A minibinder for a DNA repair methyltransferase

Our target is the methylated-DNA--protein-cysteine methyltransferase of Corynebacterium callunae: MEELDFMVLSLVDAIPPGRVATYGDIAALAGTGPRQVGRIMAEKGQLSNWWRVVRFDGGSQVAAAAKLKWESEGIAHSTGRNPKVRMQSHRLSETELLSLSVY

Our starting binder has 69 residues: QPLTAEQVLFRYFRRYGLSPSGFDDLSKKLLARPPEEYEDLIAQLQAALEAGDRAEAERVAAEIEELVA

The predicted pose of the binder on its target:
């Protein structure tokens, strides 16, 4: 596992239950881009709290699977066939993101 | 819900600042074994991590390392 992959997955694992971050949020913390975070999450996301990483609008490419996890943690989301996390309620603030410690 | 062995090992290595190469090495060796050889140790490690008991987590991890040595 590459050092970047380990760092990204470690940051995702540190997101508290009931809270989310965007791919861009994780990318900024890891010193990389959202596409690289997306690749790492697609390849190795299952090692970590993958349902806590969402798009900027709260959407997910795997929203049906994520919804089960969101519900178990009280993460509010829209209804319908394309549920989106209520980001104003659940997205980590900039201060909270900076407190996610890897080392 | 119970985590997989790989998930539990990842959390151990992440929470105590251990190396990614150490994670790859141990997880590869462990997963090559039948699950019944390690499932109790993995459950113990998960419990120690949930309790925040680093000393217990380290003791169990040492048993896992000895198992695959």
């Amino acid at each position: 596992m590459e050092e970047l992959d380990f760092m990204v997955l470690s940051l995702v694992d540190a997101i508290p239950p009931g809270r989310v971050a965007t791919y861009g949020d994780i990318a900024a913390l890891a010193g990389t881009g959202p596409r690289q975070v997306g690749r790492i999450m697609a390849e190795k996301g299952q090692l970590s709290n993958w349902w806590r990483v969402v798009r900027f609008d709260g959407g997910s490419q795997v929203a049906a699977a994520a919804k089960l996890k969101w519900e178990s943690e009280g993460i509010a989301h829209s209804t319908g066939r394309n549920p989106k996390v209520r980001m104003q309620s659940h997205r980590l603030s900039e201060t909270e993101l900076l407190s996610l410690s890897v080392y | 819900q119970p985590l997989t062995a790989e998930q539990v090992l990842f959390r151990y290595f992440r929470r105590y600042g251990l190396s990614p190469s150490g994670f790859d090495d141990l997880s590869k060796k462990l997963l090559a074994r039948p699950p019944e050889e390690y499932e109790d140790l993995i459950a113990q490690l998960q419990a120690a991590l949930e309790a925040g008991d680093r000393a217990e987590a380290e003791r169990v991890a040492a048993e896992i390392e000895e198992l695959v040595a």

The site on the target comprises the helical residues Glu3, Phe6, Leu9, Ser10, Asp13, Gln46 and Leu47, with Met1, Ser48 and Asn49 in loops. The binder faces it with its first two helices. Every structure and binding effect here is a model prediction, and none is an experimental finding. Each step makes replacements in the best design so far, which we call the incumbent.

Step 1. We begin with E6A, in the binder's first helix, where Glu6 rests against the target's Leu47. If E6A is introduced, binding is predicted to stay about the same, so we keep the starting design. Alanine only grazes Leu47, but the binder's Phe10 now reaches that leucine, which may make up the difference.

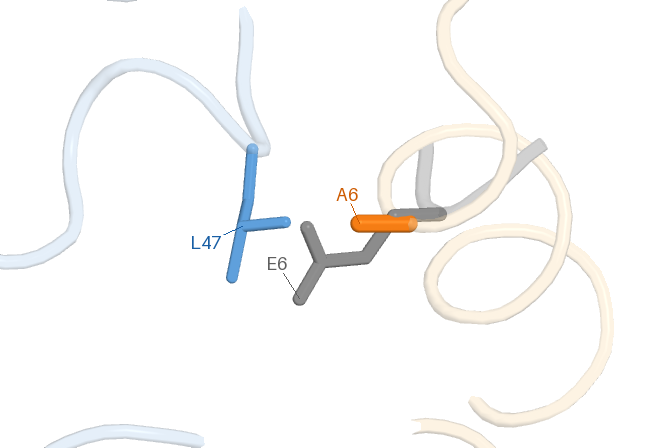
E6A beside the target's Leu47, with the old side chain in gray, the new one in orange and target residues in blue. Dashes in these pictures mark polar contacts in a single prediction; some don't hold up in repeat predictions, and the text doesn't count them.

Step 2. F23Y adds a hydroxyl to a ring in the second helix that lies against the target's Met1 and Leu47. Predicted affinity is maintained, and the incumbent stays. Tyrosine keeps Met1 and loses Leu47, so an aromatic ring against the methionine seems to suffice.

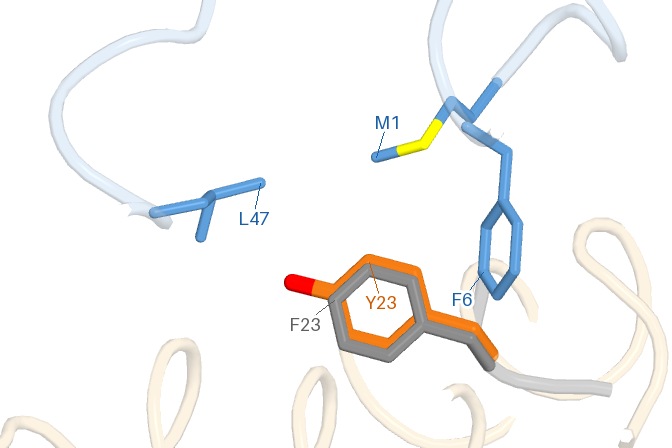
F23Y with the target's Met1, Phe6 and Leu47.

Step 3. Now take Q7F/F10L. The binder's Gln7 hydrogen-bonds to the backbone of the target's Gln46 and touches Leu47, while its Phe10 covers the target's Phe6, Leu9, Ser10 and Asp13. Next to the incumbent, this variant is predicted to bind worse, and we drop it. The model cannot place it reliably. Phenylalanine cannot make glutamine's hydrogen bond, and leucine offers less surface than a ring; either could be responsible.

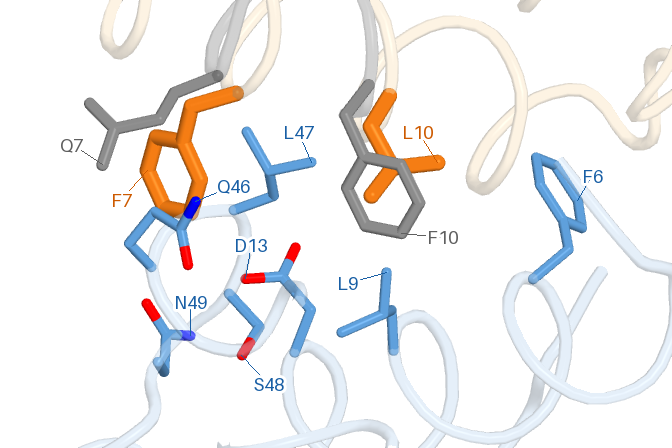
Q7F/F10L among the target's Phe6, Leu9, Asp13, Gln46 and Leu47.

Step 4. F23K puts a flexible, charged chain in place of the ring that meets the target's Met1 and Leu47. This makes the binder's predicted binding far worse, and it is discarded. No dependable bound structure emerges. Given that tyrosine is tolerated, the likely trouble is trading a ring for a charge between greasy side chains.

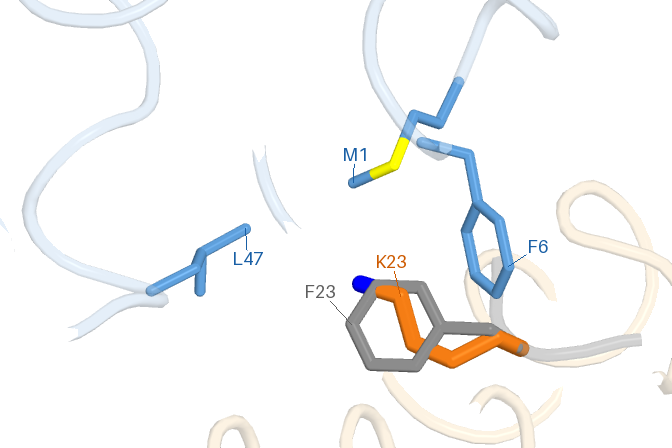
F23K with the target's Met1, Phe6 and Leu47.

Step 5. P2K/E6A changes the binder's Pro2, a loop residue with no lasting target contact, along with Glu6, the neighbor of the target's Leu47. If both are introduced, we expect binding to stay about the same, and neither is kept. Lysine finds no partner, and alanine again just brushes Leu47, consistent with step 1.

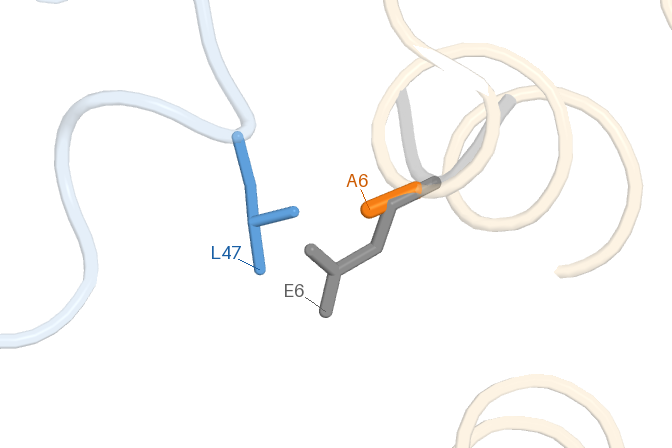
E6A, from the P2K/E6A pair, beside the target's Leu47.

Step 6. K28E/R54K alters the binder's second and fourth helices, at positions that make no steady contact with the target. Computed affinity holds level, and the incumbent remains. The new side chains do not engage the target either, which probably explains why even a charge reversal passes unnoticed.

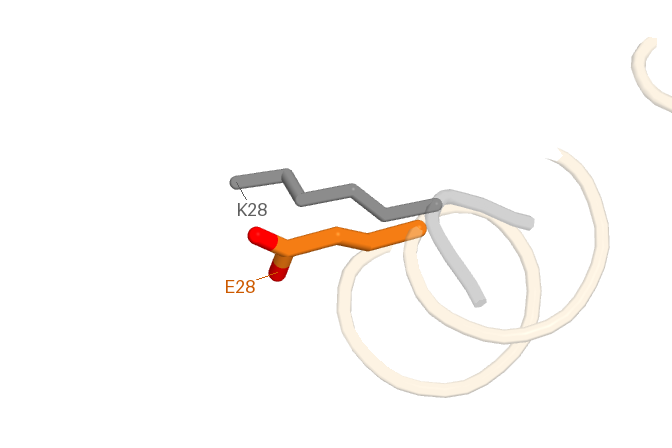
K28E, with no target residue near enough to be drawn.

Step 7. F13I/F23L swaps two binder rings for branched chains. Phe13 skims the target's Phe6, and Phe23 contacts the target's Met1 and Leu47. Compared with the incumbent, the pair is predicted to bind worse and is set aside. Its position on the target becomes uncertain. Being hydrophobic may not be enough at one or both positions, but we cannot separate them.

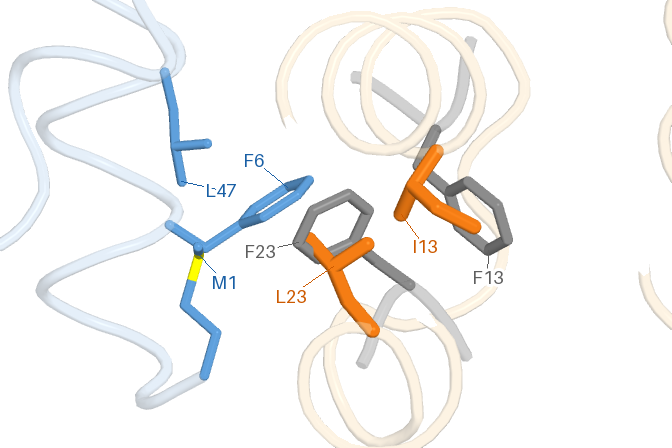
F13I/F23L with the target's Met1, Phe6 and Leu47.

Step 8. G17K adds a side chain at the end of the first helix, where glycine has no regular target contact. The replacement makes no real difference to predicted binding and is not adopted. Lysine gains no stable contact, and the binder's Phe10 slips off the target's Asp13, apparently at little cost.

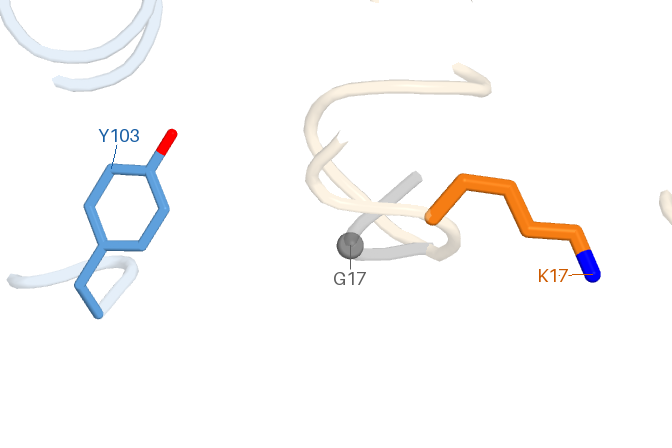
G17K near the target's Tyr103.

Step 9. F13I/G17P replaces the binder's Phe13, lightly in touch with the target's Phe6, and the noncontacting Gly17. With these introduced, binding is predicted to weaken, so we pass over them. The model settles on no convincing arrangement. Both variants carrying Ile13 lose ground, which casts suspicion on it, though proline could also distort the end of the helix.

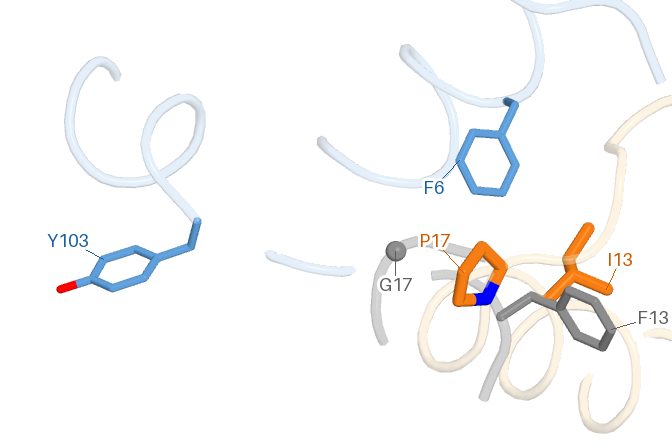
F13I/G17P with the target's Phe6 and Tyr103.

Step 10. In E6S/D24A, the binder's Glu6 starts out against the target's Leu47, and its Asp24 both touches the target's Met1 and hydrogen-bonds to that residue's backbone. Predicted affinity worsens, and the incumbent stands. There is no trustworthy complex to inspect. Since position 6 accepts alanine, the loss of Asp24 is a plausible cause, but serine is a poorer helix former and may contribute.

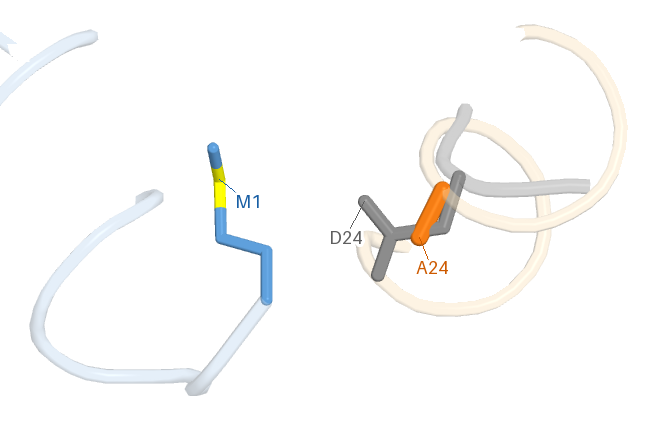
D24A, from the E6S/D24A pair, beside the target's Met1.

Step 11. F10W enlarges the binder ring that sits over the target's Phe6, Leu9, Ser10 and Asp13. Against the incumbent, this variant is modelled to bind worse and is rejected. It cannot be positioned with confidence. As this is a lone replacement, we can infer that the spot suits phenylalanine's shape and may lack room for an indole.

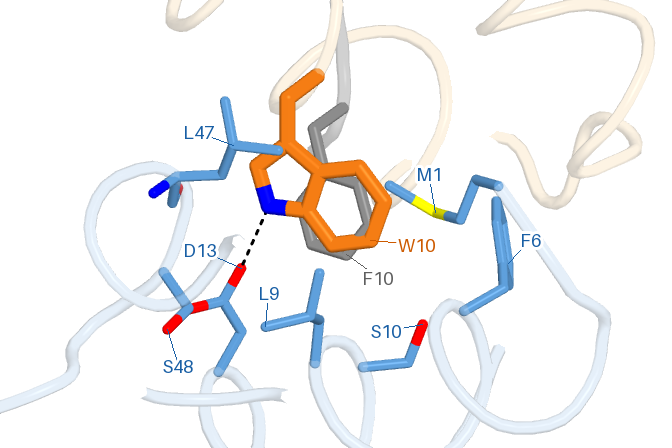
F10W amid the target's Met1, Phe6, Leu9, Ser10, Asp13 and Leu47.

Step 12. P20Y acts at the start of the second helix, where proline leans on the target's Glu3 and Phe6. It leaves predicted binding much as it was, so proline stays. Tyrosine spreads over the target's Met1, Glu2, Glu3 and Phe6 and hydrogen-bonds to the Met1 backbone. However, the binder's Asp24 lets go of Met1, and its Phe23 trades the target's Leu47 for Phe6. Gains and losses seem to cancel.

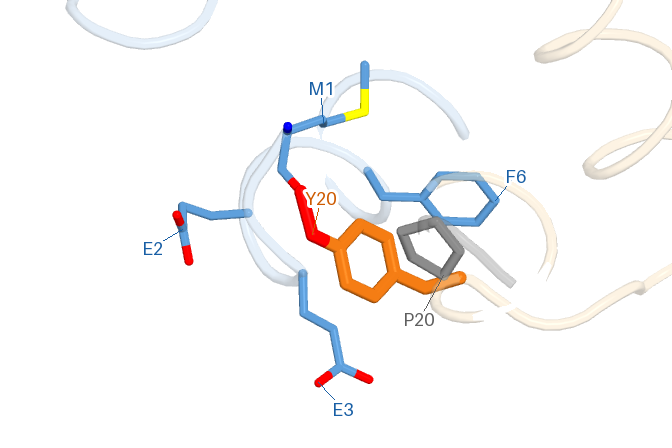
P20Y with the target's Met1, Glu2, Glu3 and Phe6.

Step 13. R14A trims a first-helix arginine that touches the target's Ser10, Asp13 and Ala14 and forms a salt bridge with Asp13. If it is introduced, binding is predicted to improve greatly, and this becomes the incumbent. Alanine keeps only the Ser10 contact. The binder's Arg15 now bridges to the target's Asp13, while its Phe10 leaves that aspartate. Perhaps the bulky arginine crowds the interface, and removing it lets the helix settle while a neighbor supplies the charge.

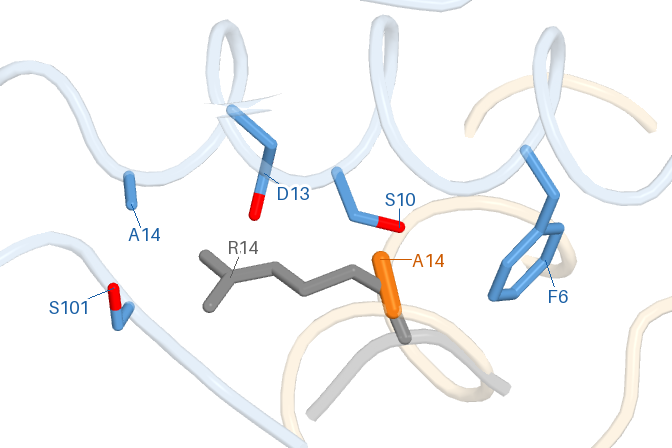
R14A with the target's Phe6, Ser10, Asp13 and Ala14.

Step 14. On this background we try P20L, again replacing the proline that meets the target's Glu3 and Phe6. Computed affinity falls, and the replacement is dropped. Leucine reaches the target's Met1, Glu2, Glu3 and Phe6, and the binder's Phe23 gains Phe6, but Asp24 again loses its hold on Met1. Unlike tyrosine, leucine offers no substitute hydrogen bond, which may explain their different outcomes.

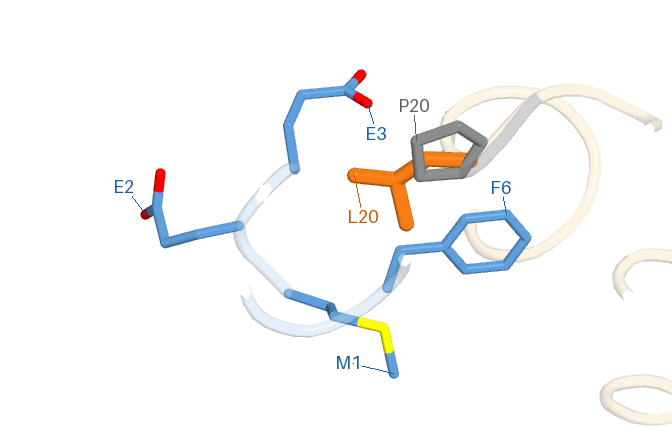
P20L with the target's Met1, Glu2, Glu3 and Phe6.

Step 15. F13Y/L18G involves two binder residues near the target's Phe6: Phe13, which now rests against it, and Leu18, which grazes it from a loop. Next to the incumbent, the pair is predicted to bind better, and both are carried forward. Tyrosine and glycine make the same contacts as their predecessors, so contacts do not explain the gain, and neither replacement can take the credit alone.

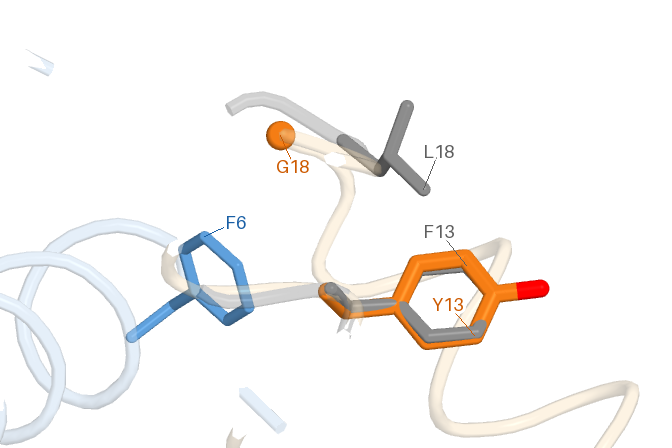
F13Y/L18G around the target's Phe6.

Step 16. Q1E puts a negative charge on the binder's first residue, which has no persistent target contact. Predicted binding is essentially unchanged, and we keep glutamine. Glutamate does form a salt bridge with the target's Lys69, but an ion pair on a presumably mobile, exposed chain end may be worth little.

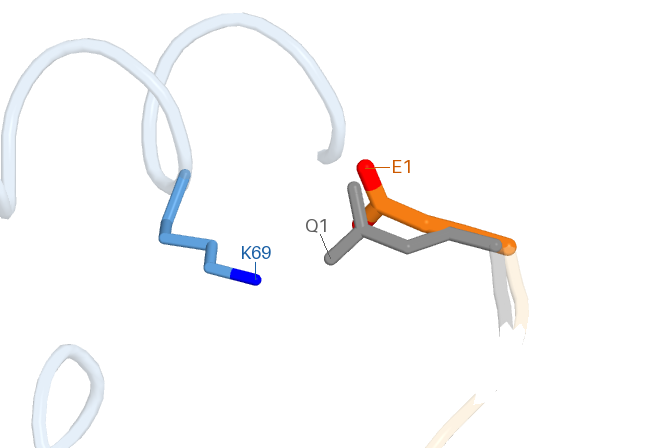
Q1E with the target's Lys69.

Step 17. E6A/Q7R changes the binder's Glu6, against the target's Leu47, and Gln7, hydrogen-bonded to the backbone of the target's Gln46. With this pair, binding is expected to weaken, and the incumbent holds. Alanine hardly reaches Leu47. Arginine retains the hydrogen bond and lies along Gln46 and Leu47, and the binder's Phe10 gains the target's Ser10, yet Arg11 loses its hydrogen bond to the target's Asn49. E6A is neutral on the starting design, so suspicion falls on the new arginine disturbing Arg11.

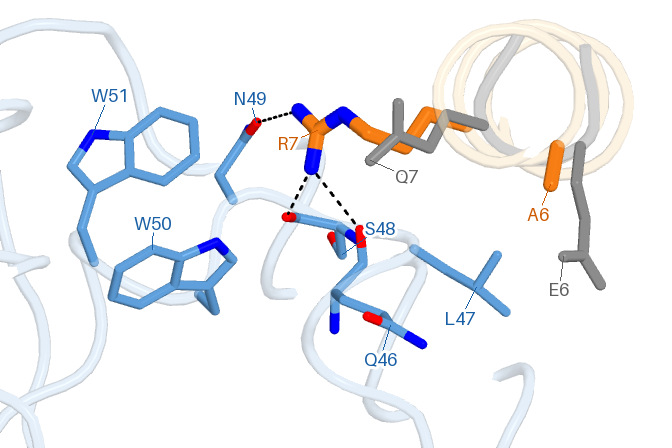
E6A/Q7R with the target's Gln46, Leu47, Ser48 and Asn49.

Step 18. F10M/R15I replaces the binder's Phe10, now nestled among the target's Met1, Phe6, Leu9 and Leu47, and its Arg15, paired with the target's Asp13. Predicted affinity drops sharply, and neither is kept. Methionine retains only Phe6 and Leu9, and isoleucine makes no steady contact, although the binder's Gln7 regains the target's Leu47. Lost hydrophobic coverage and the lost salt bridge probably both matter, in unknown proportions.

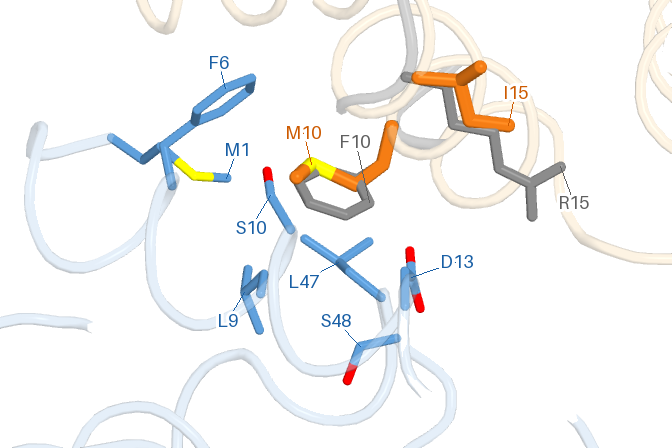
F10M/R15I with the target's Met1, Phe6, Leu9, Asp13 and Leu47.

The best design overall carries F13Y/R14A/L18G. Its modelled interface is confident, and it is predicted to bind far better than the start. Its sequence is: QPLTAEQVLFRYYARYGGSPSGFDDLSKKLLARPPEEYEDLIAQLQAALEAGDRAEAERVAAEIEELVA

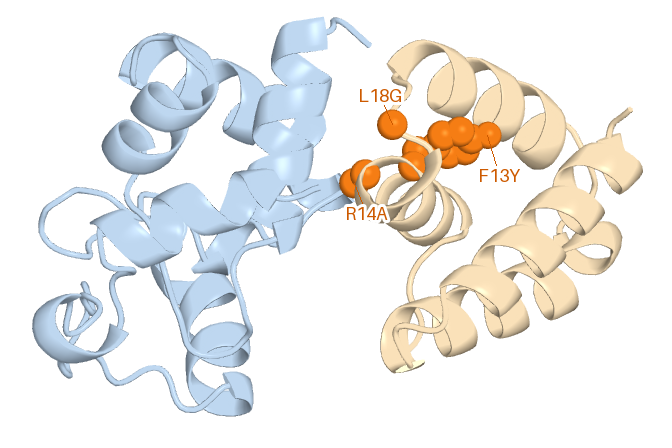
The final complex, with the target in pale blue, the binder in pale orange and the side chains that differ from the start as orange spheres.

So what does this target want? The predictions favor aromatic rings over its hydrophobic patch of Met1, Phe6, Leu9 and Leu47: phenylalanine at binder position 10, and phenylalanine or tyrosine at 13 and 23, with Tyr13 favored in the company of Gly18. They favor a small side chain at 14, facing the target's Ser10, with arginine at 15 to meet its Asp13. Around the edge, the favored design holds hydrogen bonds from the binder's Gln7 to the target's Gln46 backbone, from Arg11 to the target's Asn49, and from Asp24 to the target's Met1 backbone, with Pro20 leaving room for that last bond.

The predictions argue against tryptophan at binder position 10, lysine at 23, leucine at 20 and the original arginine at 14. Nonaromatic replacements at 10 and 13, and replacements of Gln7, Arg15 or Asp24, also fare badly, though each appears only in pairs. Extra contacts alone promise little, especially when they displace an existing hydrogen bond.